The target is a RiboL-PSP-HEPN domain-containing protein from Rhizobium, possibly a single domain of it.

Target sequence: MANLRDIFDRPFAGPEMRQKYEAALGEFLVTFNATENYMRFTAEEICKSLDQSELWKKHLASDDFSRQLKNLRLLILVEPFFSDTPFDRLEKLNTTRNKLAHGHYDQDLFSDDFEIVGKKDRTRISIEEIKKATAEAGDLWNELGWNLSRFWESQHGGYSVDGTG

Starting minibinder sequence: SEELVSRLKSALSKLIRDLVEAGKNFSETRDAGKQAVRELQEAGEFTELSEHEVEMAIHIAQAQAQ

In silico complex, binder last:
Amino acid sequence: MANLRDIFDRPFAGPEMRQKYEAALGEFLVTFNATENYMRFTAEEICKSLDQSELWKKHLASDDFSRQLKNLRLLILVEPFFSDTPFDRLEKLNTTRNKLAHGHYDQDLFSDDFEIVGKKDRTRISIEEIKKATAEAGDLWNELGWNLSRFWESQHGGYSVDGTG
Amino acid sequence: SEELVSRLKSALSKLIRDLVEAGKNFSETRDAGKQAVRELQEAGEFTELSEHEVEMAIHIAQAQAQ
């Protein structure tokens, strides 16, 4: 929440552009959180399928995206159902999220562009780049969601050994 | 219970299949499923299922529709 407090300056550009920027950022963060939740659900369900719910609760559950990703990589070694998980894209998405969530926003006095002042550097980011990041987060959410759905169907679909339902 | 999850999945099957066939993505079909479950539960059906069991039924129906 502190990282999402009012990112605003007294810009010379009208409030309409700032409002569009804030809406795009909000949509990205909501979508990213859905992606993160499905990573966590996937790891939890792997542990449940192995009768290891205590391992999940006591040792693997985390609010840190990078730790969640590391734990999921390890779990896939024993549950290869999720071997196609797009880890590189998830890592890149987290890098984008860290820039957007932790940066200070300055609006260019002579344009409608916003500059993100991060802990380590300055980066310029447009509303269009934020929307592209949101689309990627959504694509990742869909991929993780379909994988979890297929996993749950394989575990709980009410099938006999022959697999017909 | 597994029986109730299976019955909920069956109740959602047509709705979810129709949406998937119409080209809706994972999140759109999931949200529609959750709305349908809310309506069923307001009518007194499936009220004993946990949130996890409800999610599982929706996701199984999504997988079977794909």
């Amino acid at each position: 929440m502190a990282n999402l407090r009012d990112i605003f300056d007294r810009p010379f550009a009208g409030p309409e552009m700032r409002q569009k920027y804030e809406a795009a950022l909000g949509e990205f963060l909501v979508t990213f959180n859905a992606t993160e939740n499905y990573m966590r659900f996937t790891a939890e369900e792997i542990c449940k399928s192995l009768d290891q719910s205590e391992l999940w609760k006591k040792h693997l559950a985390s609010d840190d995206f990078s730790r969640q990703l590391k734990n999921l990589r390890l779990l896939i070694l024993v549950e290869p159902f999720f071997s196609d998980t797009p880890f590189d894209r998830l890592e890149k998405l987290n890098t984008t999220r860290n820039k957007l969530a932790h940066g200070h926003y300055d609006q260019d006095l002579f344009s409608d562009d916003f500059e993100i002042v991060g802990k380590k550097d300055r980066t310029r980011i447009s509303i269009e780049e934020i929307k592209k990041a949101t689309a990627e987060a959504g694509d990742l959410w869909n991929e993780l969601g379909w994988n979890l759905s297929r996993f749950w169907e394989s575990q709980h679909g009410g099938y006999s050994v022959d697999g017909t339902g | 219970s597994e029986e109730l999850v299976s019955r909920l999945k069956s109740a959602l099957s047509k709705l979810i299949r129709d949406l998937v066939e119409a080209g809706k993505n994972f999140s759109e079909t999931r949200d529609a499923g959750k709305q349908a479950v809310r309506e069923l539960q307001e009518a007194g059906e499936f009220t004993e299922l946990s949130e996890h069991e409800v999610e599982m039924a929706i996701h199984i129906a999504q997988a079977q529709a794909q």

All structures here are computed models, so every effect on binding is a prediction rather than a measurement.

The first mutant combines p.Phe26Met and p.Arg30Lys in helix 2 of the binder, and it is classified as strongly affinity-reducing in the prediction. In the parent sequence, Phe26 nestles among the target's Tyr38, Trp141, Asn142, Gly145 and Trp146, with a backbone hydrogen bond to Asn142, while Arg30 hydrogen-bonds to the target's Tyr38. The mutant cannot be placed reliably on the target. Methionine lacks a flat ring to set against these aromatics, and lysine has less reach than arginine, so either replacement could be responsible. Neither is kept.

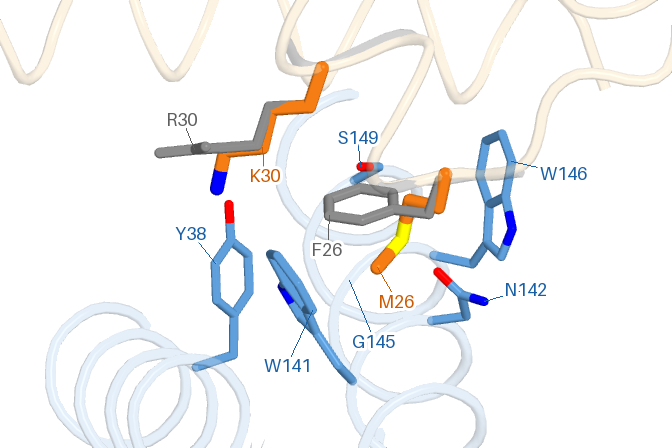
The p.Phe26Met and p.Arg30Lys mutant is overlaid on the parent's pose near target Tyr38, Trp141 and Trp146, with old side chains gray, new ones orange and target residues blue. Dashes in these pictures mark polar contacts in a single prediction; some don't hold up in repeat predictions, and the text doesn't count them.

Computed against the parent sequence, p.Glu45Arg is positive for binding. This binder loop position makes no lasting contact with the target as either glutamate or arginine, so contacts do not explain the gain. Reversing the charge may suit the binder's own loop or the acidic residues of the target. Arg45 joins the parent sequence.

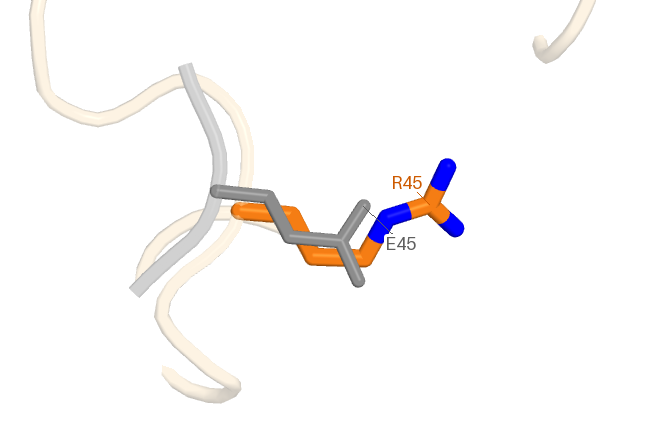
The binder's p.Glu45Arg replacement is shown, with no target residue near enough to draw.

Where p.Gln62Arg is made, predicted affinity falls sharply. The binder's Gln62, in helix 3, lies against the target's Trp146, and with arginine there the model finds no dependable binding mode. Arginine can stack on tryptophan, but here its length and charge may be hard to accommodate. Gln62 stays.

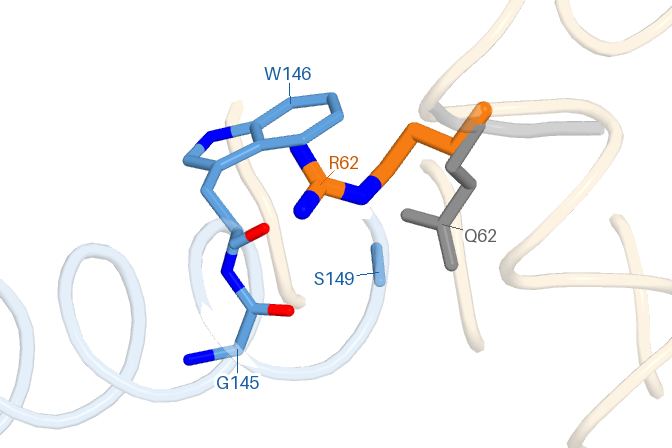
The p.Gln62Arg mutant is overlaid on the parent's pose beside target Gly145, Trp146 and Ser149.

The next mutant, p.Ser27Pro, is predicted to be affinity-enhancing. Ser27, near the start of the binder's helix 2, touches the target's Trp141 and makes a backbone hydrogen bond to Asn142. Proline gives up that bond but rests against both residues. Its ring offers a nonpolar surface to the tryptophan, and proline is often comfortable in the first turn of a helix, where it may steady the backbone. Pro27 is carried forward.

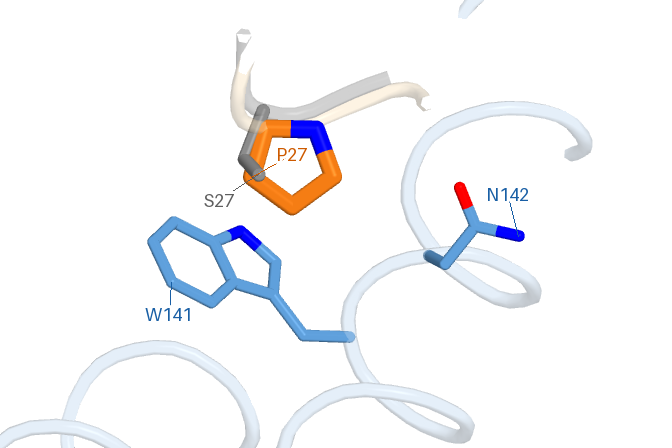
The p.Ser27Pro replacement is shown with target Trp141 and Asn142.

Together, p.Glu2Lys and p.Gln66Glu compute as strongly negative for binding. In the parent sequence, Glu2 in helix 1 contacts the target's Tyr159, while the C-terminal Gln66 leans on Trp146 and hydrogen-bonds to Arg150. The mutant has no trustworthy placement. Glutamate beside an arginine looks attractive, but it would also put a charge against the tryptophan, and the charge reversal at position 2 could equally be at fault. Both are dropped.

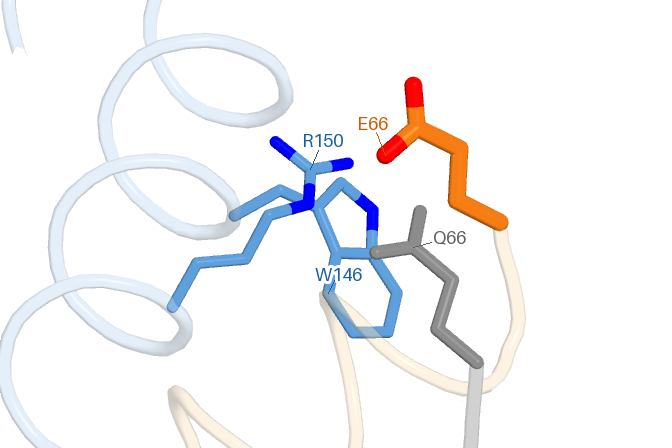
The p.Gln66Glu replacement is overlaid on the parent's pose near target Trp146 and Arg150.

With p.Arg30Tyr, modelled affinity is essentially preserved. The binder's Arg30 hydrogen-bonds to the target's Tyr38, whereas the new tyrosine only grazes that residue. The bond therefore seems dispensable in this background, though the ring brings no clear benefit. The parent sequence retains Arg30.

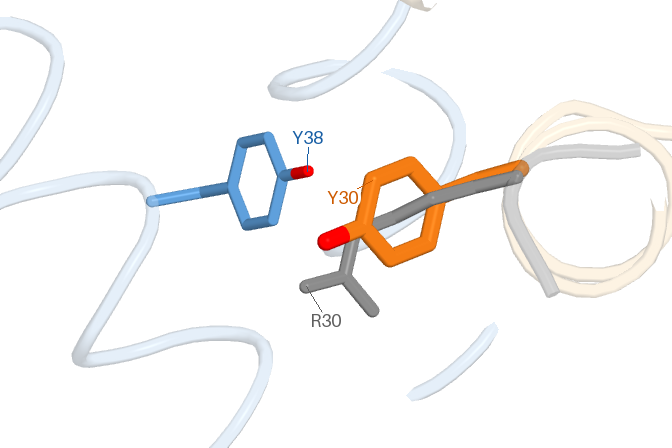
The p.Arg30Tyr replacement is shown beside target Tyr38.

For p.Met56Ala, the computed classification is strongly affinity-reducing. Met56 extends from the binder's helix 3 to lie against the target's Trp152 and His156, and the alanine mutant no longer docks convincingly. A long, flexible, sulfur-containing side chain fits well against aromatic rings, and cutting it back to a methyl group probably leaves that surface uncovered. Met56 is retained.

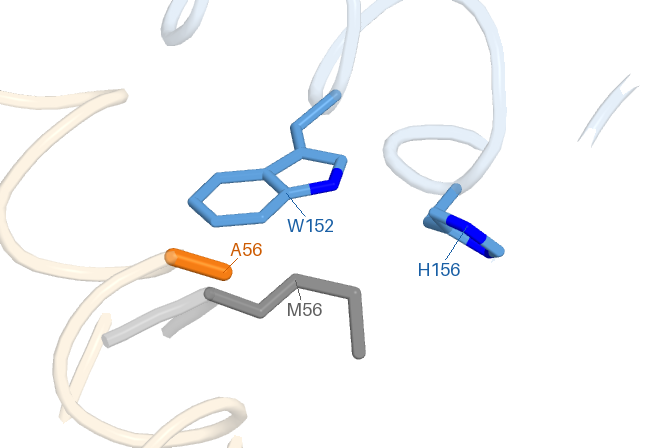
The p.Met56Ala mutant is overlaid on the parent's pose with target Trp152 and His156.

The pair p.Ser6Ala and p.Ala63Gln is predicted to be far worse for binding than the parent sequence. The binder's Ser6, in helix 1, touches the target's Tyr159, and Ala63, in helix 3, sits against Ser149, Arg150 and Glu153. The mutant's position on the target is uncertain. An alanine this close to the opposing helix probably leaves little room for glutamine, although the effect of position 6 cannot be separated out. Neither replacement goes forward.

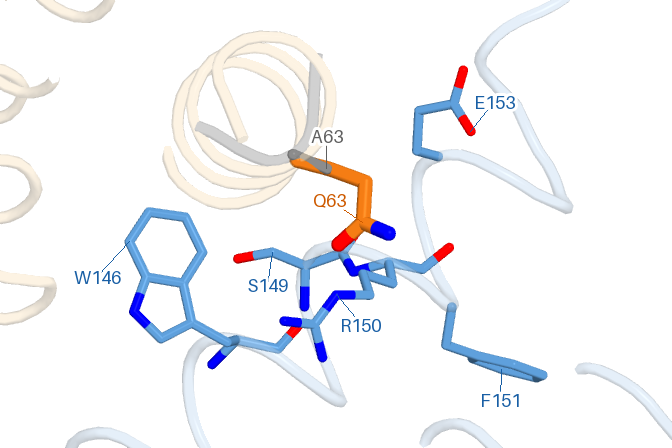
The p.Ala63Gln replacement is overlaid on the parent's pose near target Ser149, Arg150 and Glu153.

Where p.His52Tyr and p.Gln62Met are made in helix 3, the binder's predicted affinity climbs. His52 hydrogen-bonds to the target's Glu45 and Lys48 and touches Trp152. Tyrosine loses the Lys48 bond but keeps the other interactions and also lays its side chain against that glutamate. Met62 meets the target's Trp146 as glutamine did, now with a nonpolar side chain, which plausibly suits the ring better than the arginine tried earlier. The gain belongs to the pair, and both enter the parent sequence.

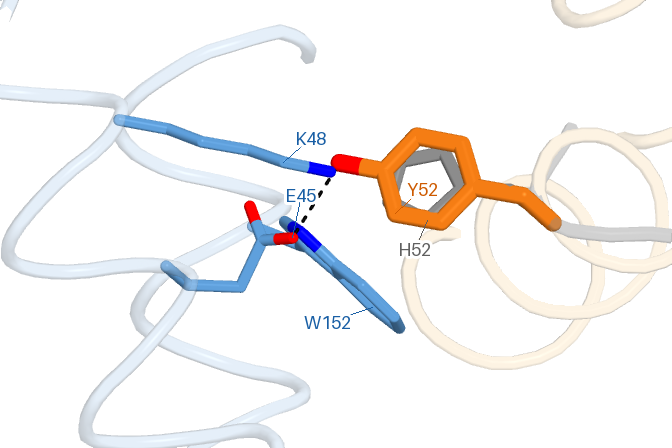
The p.His52Tyr replacement is shown with target Glu45, Lys48 and Trp152.

The mutant p.Glu3Lys is classed as affinity-neutral by the prediction. Glu3, in the binder's helix 1, has no persistent partner on the target, and lysine merely brushes the target's Val161. Such a peripheral position apparently accepts either charge. The parent sequence is unchanged.

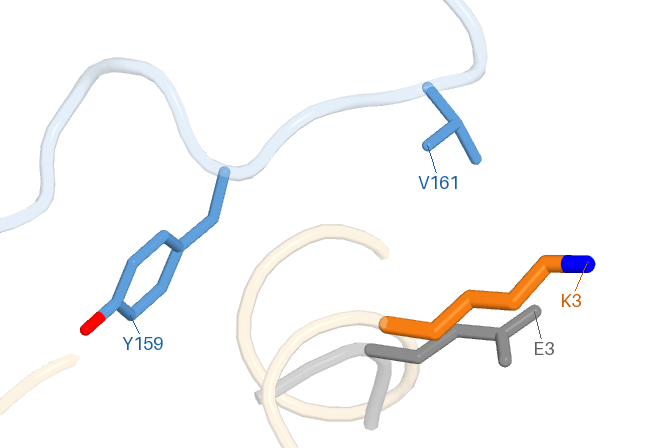
The p.Glu3Lys replacement is shown near target Tyr159 and Val161.

Computed against the parent sequence, p.Pro27Ala with p.Arg45Leu is strongly negative for binding. Ala27 still touches the target's Trp141, as proline did, and the binder's residue 45 stays clear of the target, so the contacts leave this loss unexplained. Alanine may give up useful rigidity, or leucine may sit poorly in the loop. Both replacements are discarded.

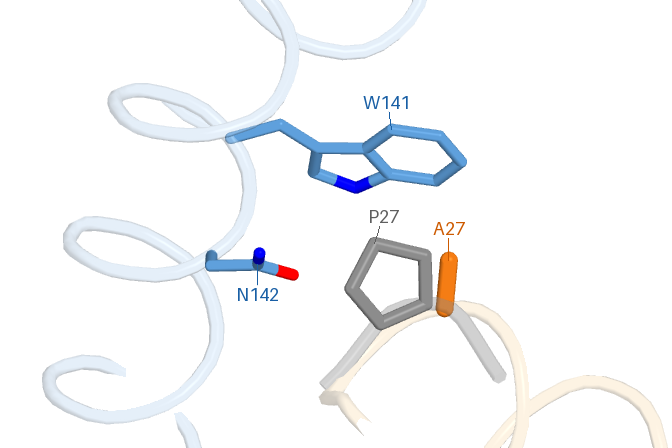
The p.Pro27Ala replacement is shown with target Trp141 and Asn142.

With p.Tyr52Lys and p.Ala63Pro, expected affinity drops steeply. The binder's Tyr52 had engaged the target's Glu45 and Trp152, and Ala63 had fitted against Ser149, Arg150 and Glu153, but the mutant settles into no credible arrangement. Lysine could pair with the glutamate, yet it offers no ring to the tryptophan. Proline this late in a helix, unlike at its start, breaks the backbone hydrogen bonding. Either could do the damage, and neither is kept.

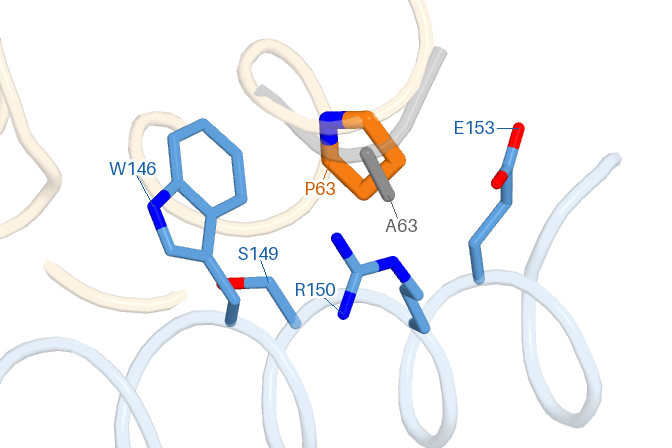
The p.Ala63Pro replacement is shown near target Trp146, Ser149, Arg150 and Glu153.

On its own, p.Arg45Ile is predicted to be strongly affinity-reducing. The binder's Arg45 has no stable contact to lose, yet the isoleucine mutant cannot be positioned with confidence. The cause is probably indirect, perhaps a branched, hydrophobic side chain disturbing the loop. That would fit the earlier mutant containing Leu45, though it does not settle which replacement mattered there. Arg45 stays.

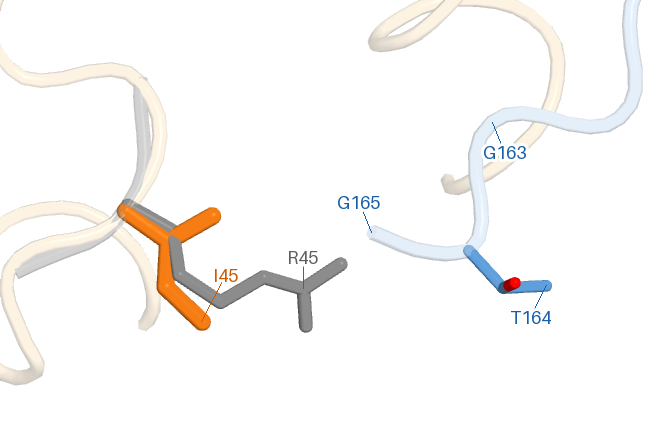
The p.Arg45Ile mutant is overlaid on the parent's pose near target Gly163, Thr164 and Gly165.

The combination of p.Pro27Ala and p.Ala63Asn computes as heavily negative for binding. The parent sequence holds Pro27 against the target's Trp141 and Ala63 against Ser149, Arg150 and Glu153, while the mutant has no well-defined bound state. Glutamine, proline and asparagine at position 63 have now each appeared in a much weaker prediction, suggesting a tight space, but always alongside another replacement. Pro27 and Ala63 are retained.

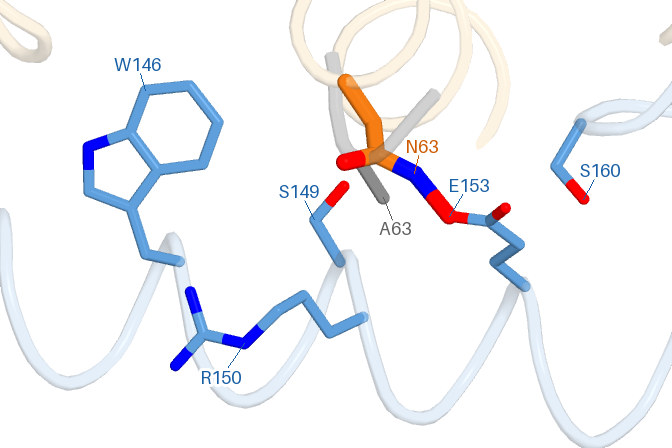
The p.Ala63Asn replacement is shown near target Ser149, Arg150, Glu153 and Ser160.

Where p.Thr29Ile and p.Asp31Glu are made in helix 2, modelled affinity rises. Neither original residue keeps in touch with the target. Ile29 now reaches the target's Trp146, adding nonpolar surface to a ring already met by the binder's Phe26 and Met62. Glu31 remains away from the target, though glutamate generally favors a helix more than aspartate does. The new contact is a likely contributor, but the replacements are not tested apart. Both are carried forward.

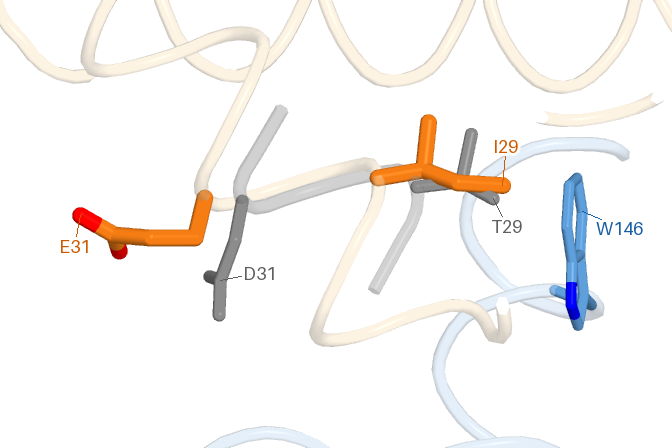
The p.Thr29Ile and p.Asp31Glu replacements are shown with target Trp146.

Made in this updated parent sequence, p.Arg30Tyr is classified as strongly affinity-reducing in the prediction. The binder loses its hydrogen bond to the target's Tyr38, and the tyrosine lies against Ala34 instead. The same replacement was neutral earlier despite also losing that bond, so the bond alone is not the explanation. Positions 29, 31, 52 and 62 have changed since then, and the ring may fit less well in this background. Arg30 is kept.

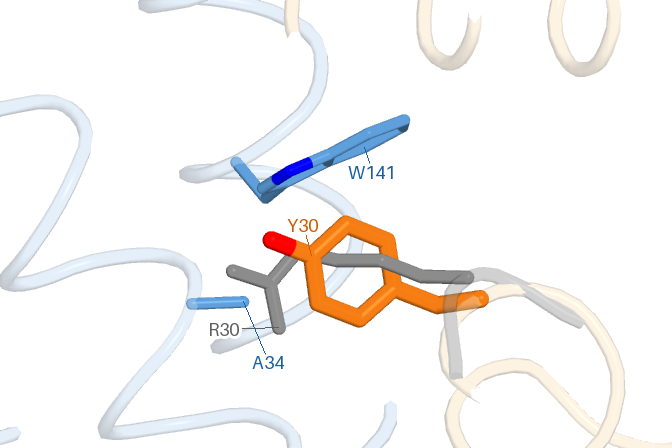
The p.Arg30Tyr replacement is shown near target Ala34 and Trp141, with the parent binder overlaid on the mutant's pose.

The best design overall carries p.Ser27Pro, p.Thr29Ile, p.Asp31Glu, p.Glu45Arg, p.His52Tyr and p.Gln62Met. It is predicted to bind far better than the starting design, with a confidently modelled interface.

Final sequence: SEELVSRLKSALSKLIRDLVEAGKNFPEIREAGKQAVRELQEAGRFTELSEYEVEMAIHIAMAQAQ

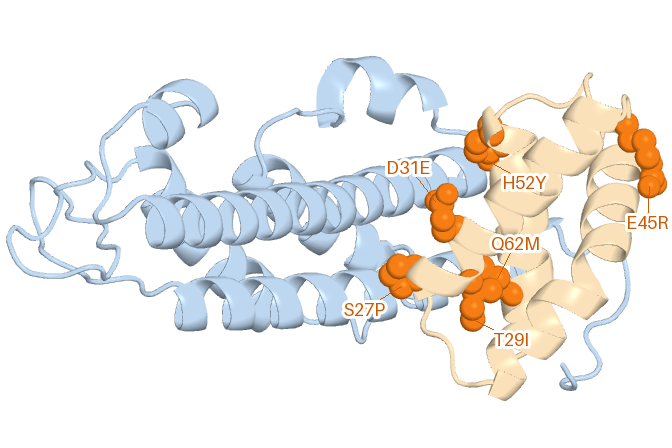
The whole final complex is shown with the target pale blue, the binder pale orange and side chains that differ from the start as orange spheres.

The predictions favor a binder that covers this target's aromatic residues with nonpolar side chains from helices 2 and 3. On helix 2, that means Phe26 among the target's Tyr38, Gly145 and Trp146, with its backbone bonded to Asn142, along with Pro27 against Trp141 and Ile29 against Trp146. On helix 3, it means Tyr52 between the target's Glu45 and Trp152, a long side chain like Met56 across Trp152 and His156, Met62 on Trp146, and a small Ala63 against the target helix. Several of these preferences rest on paired replacements.

Hydrogen bonds complete the modelled interface, from the binder's Arg30 and His59 to the target's Tyr38, Tyr52 to Glu45, Gln64 to Glu153, and Gln66 to Arg150. The binder's Glu55, His59 and Ile60 also contact Trp152, although none of them is varied here.

The predictions argue against trimming Met56, placing arginine at position 62, putting tyrosine at position 30 in the final background and, less certainly, enlarging Ala63 or making it proline. They also favor arginine over a hydrophobic residue at the binder's position 45, even though it makes no lasting contact with the target.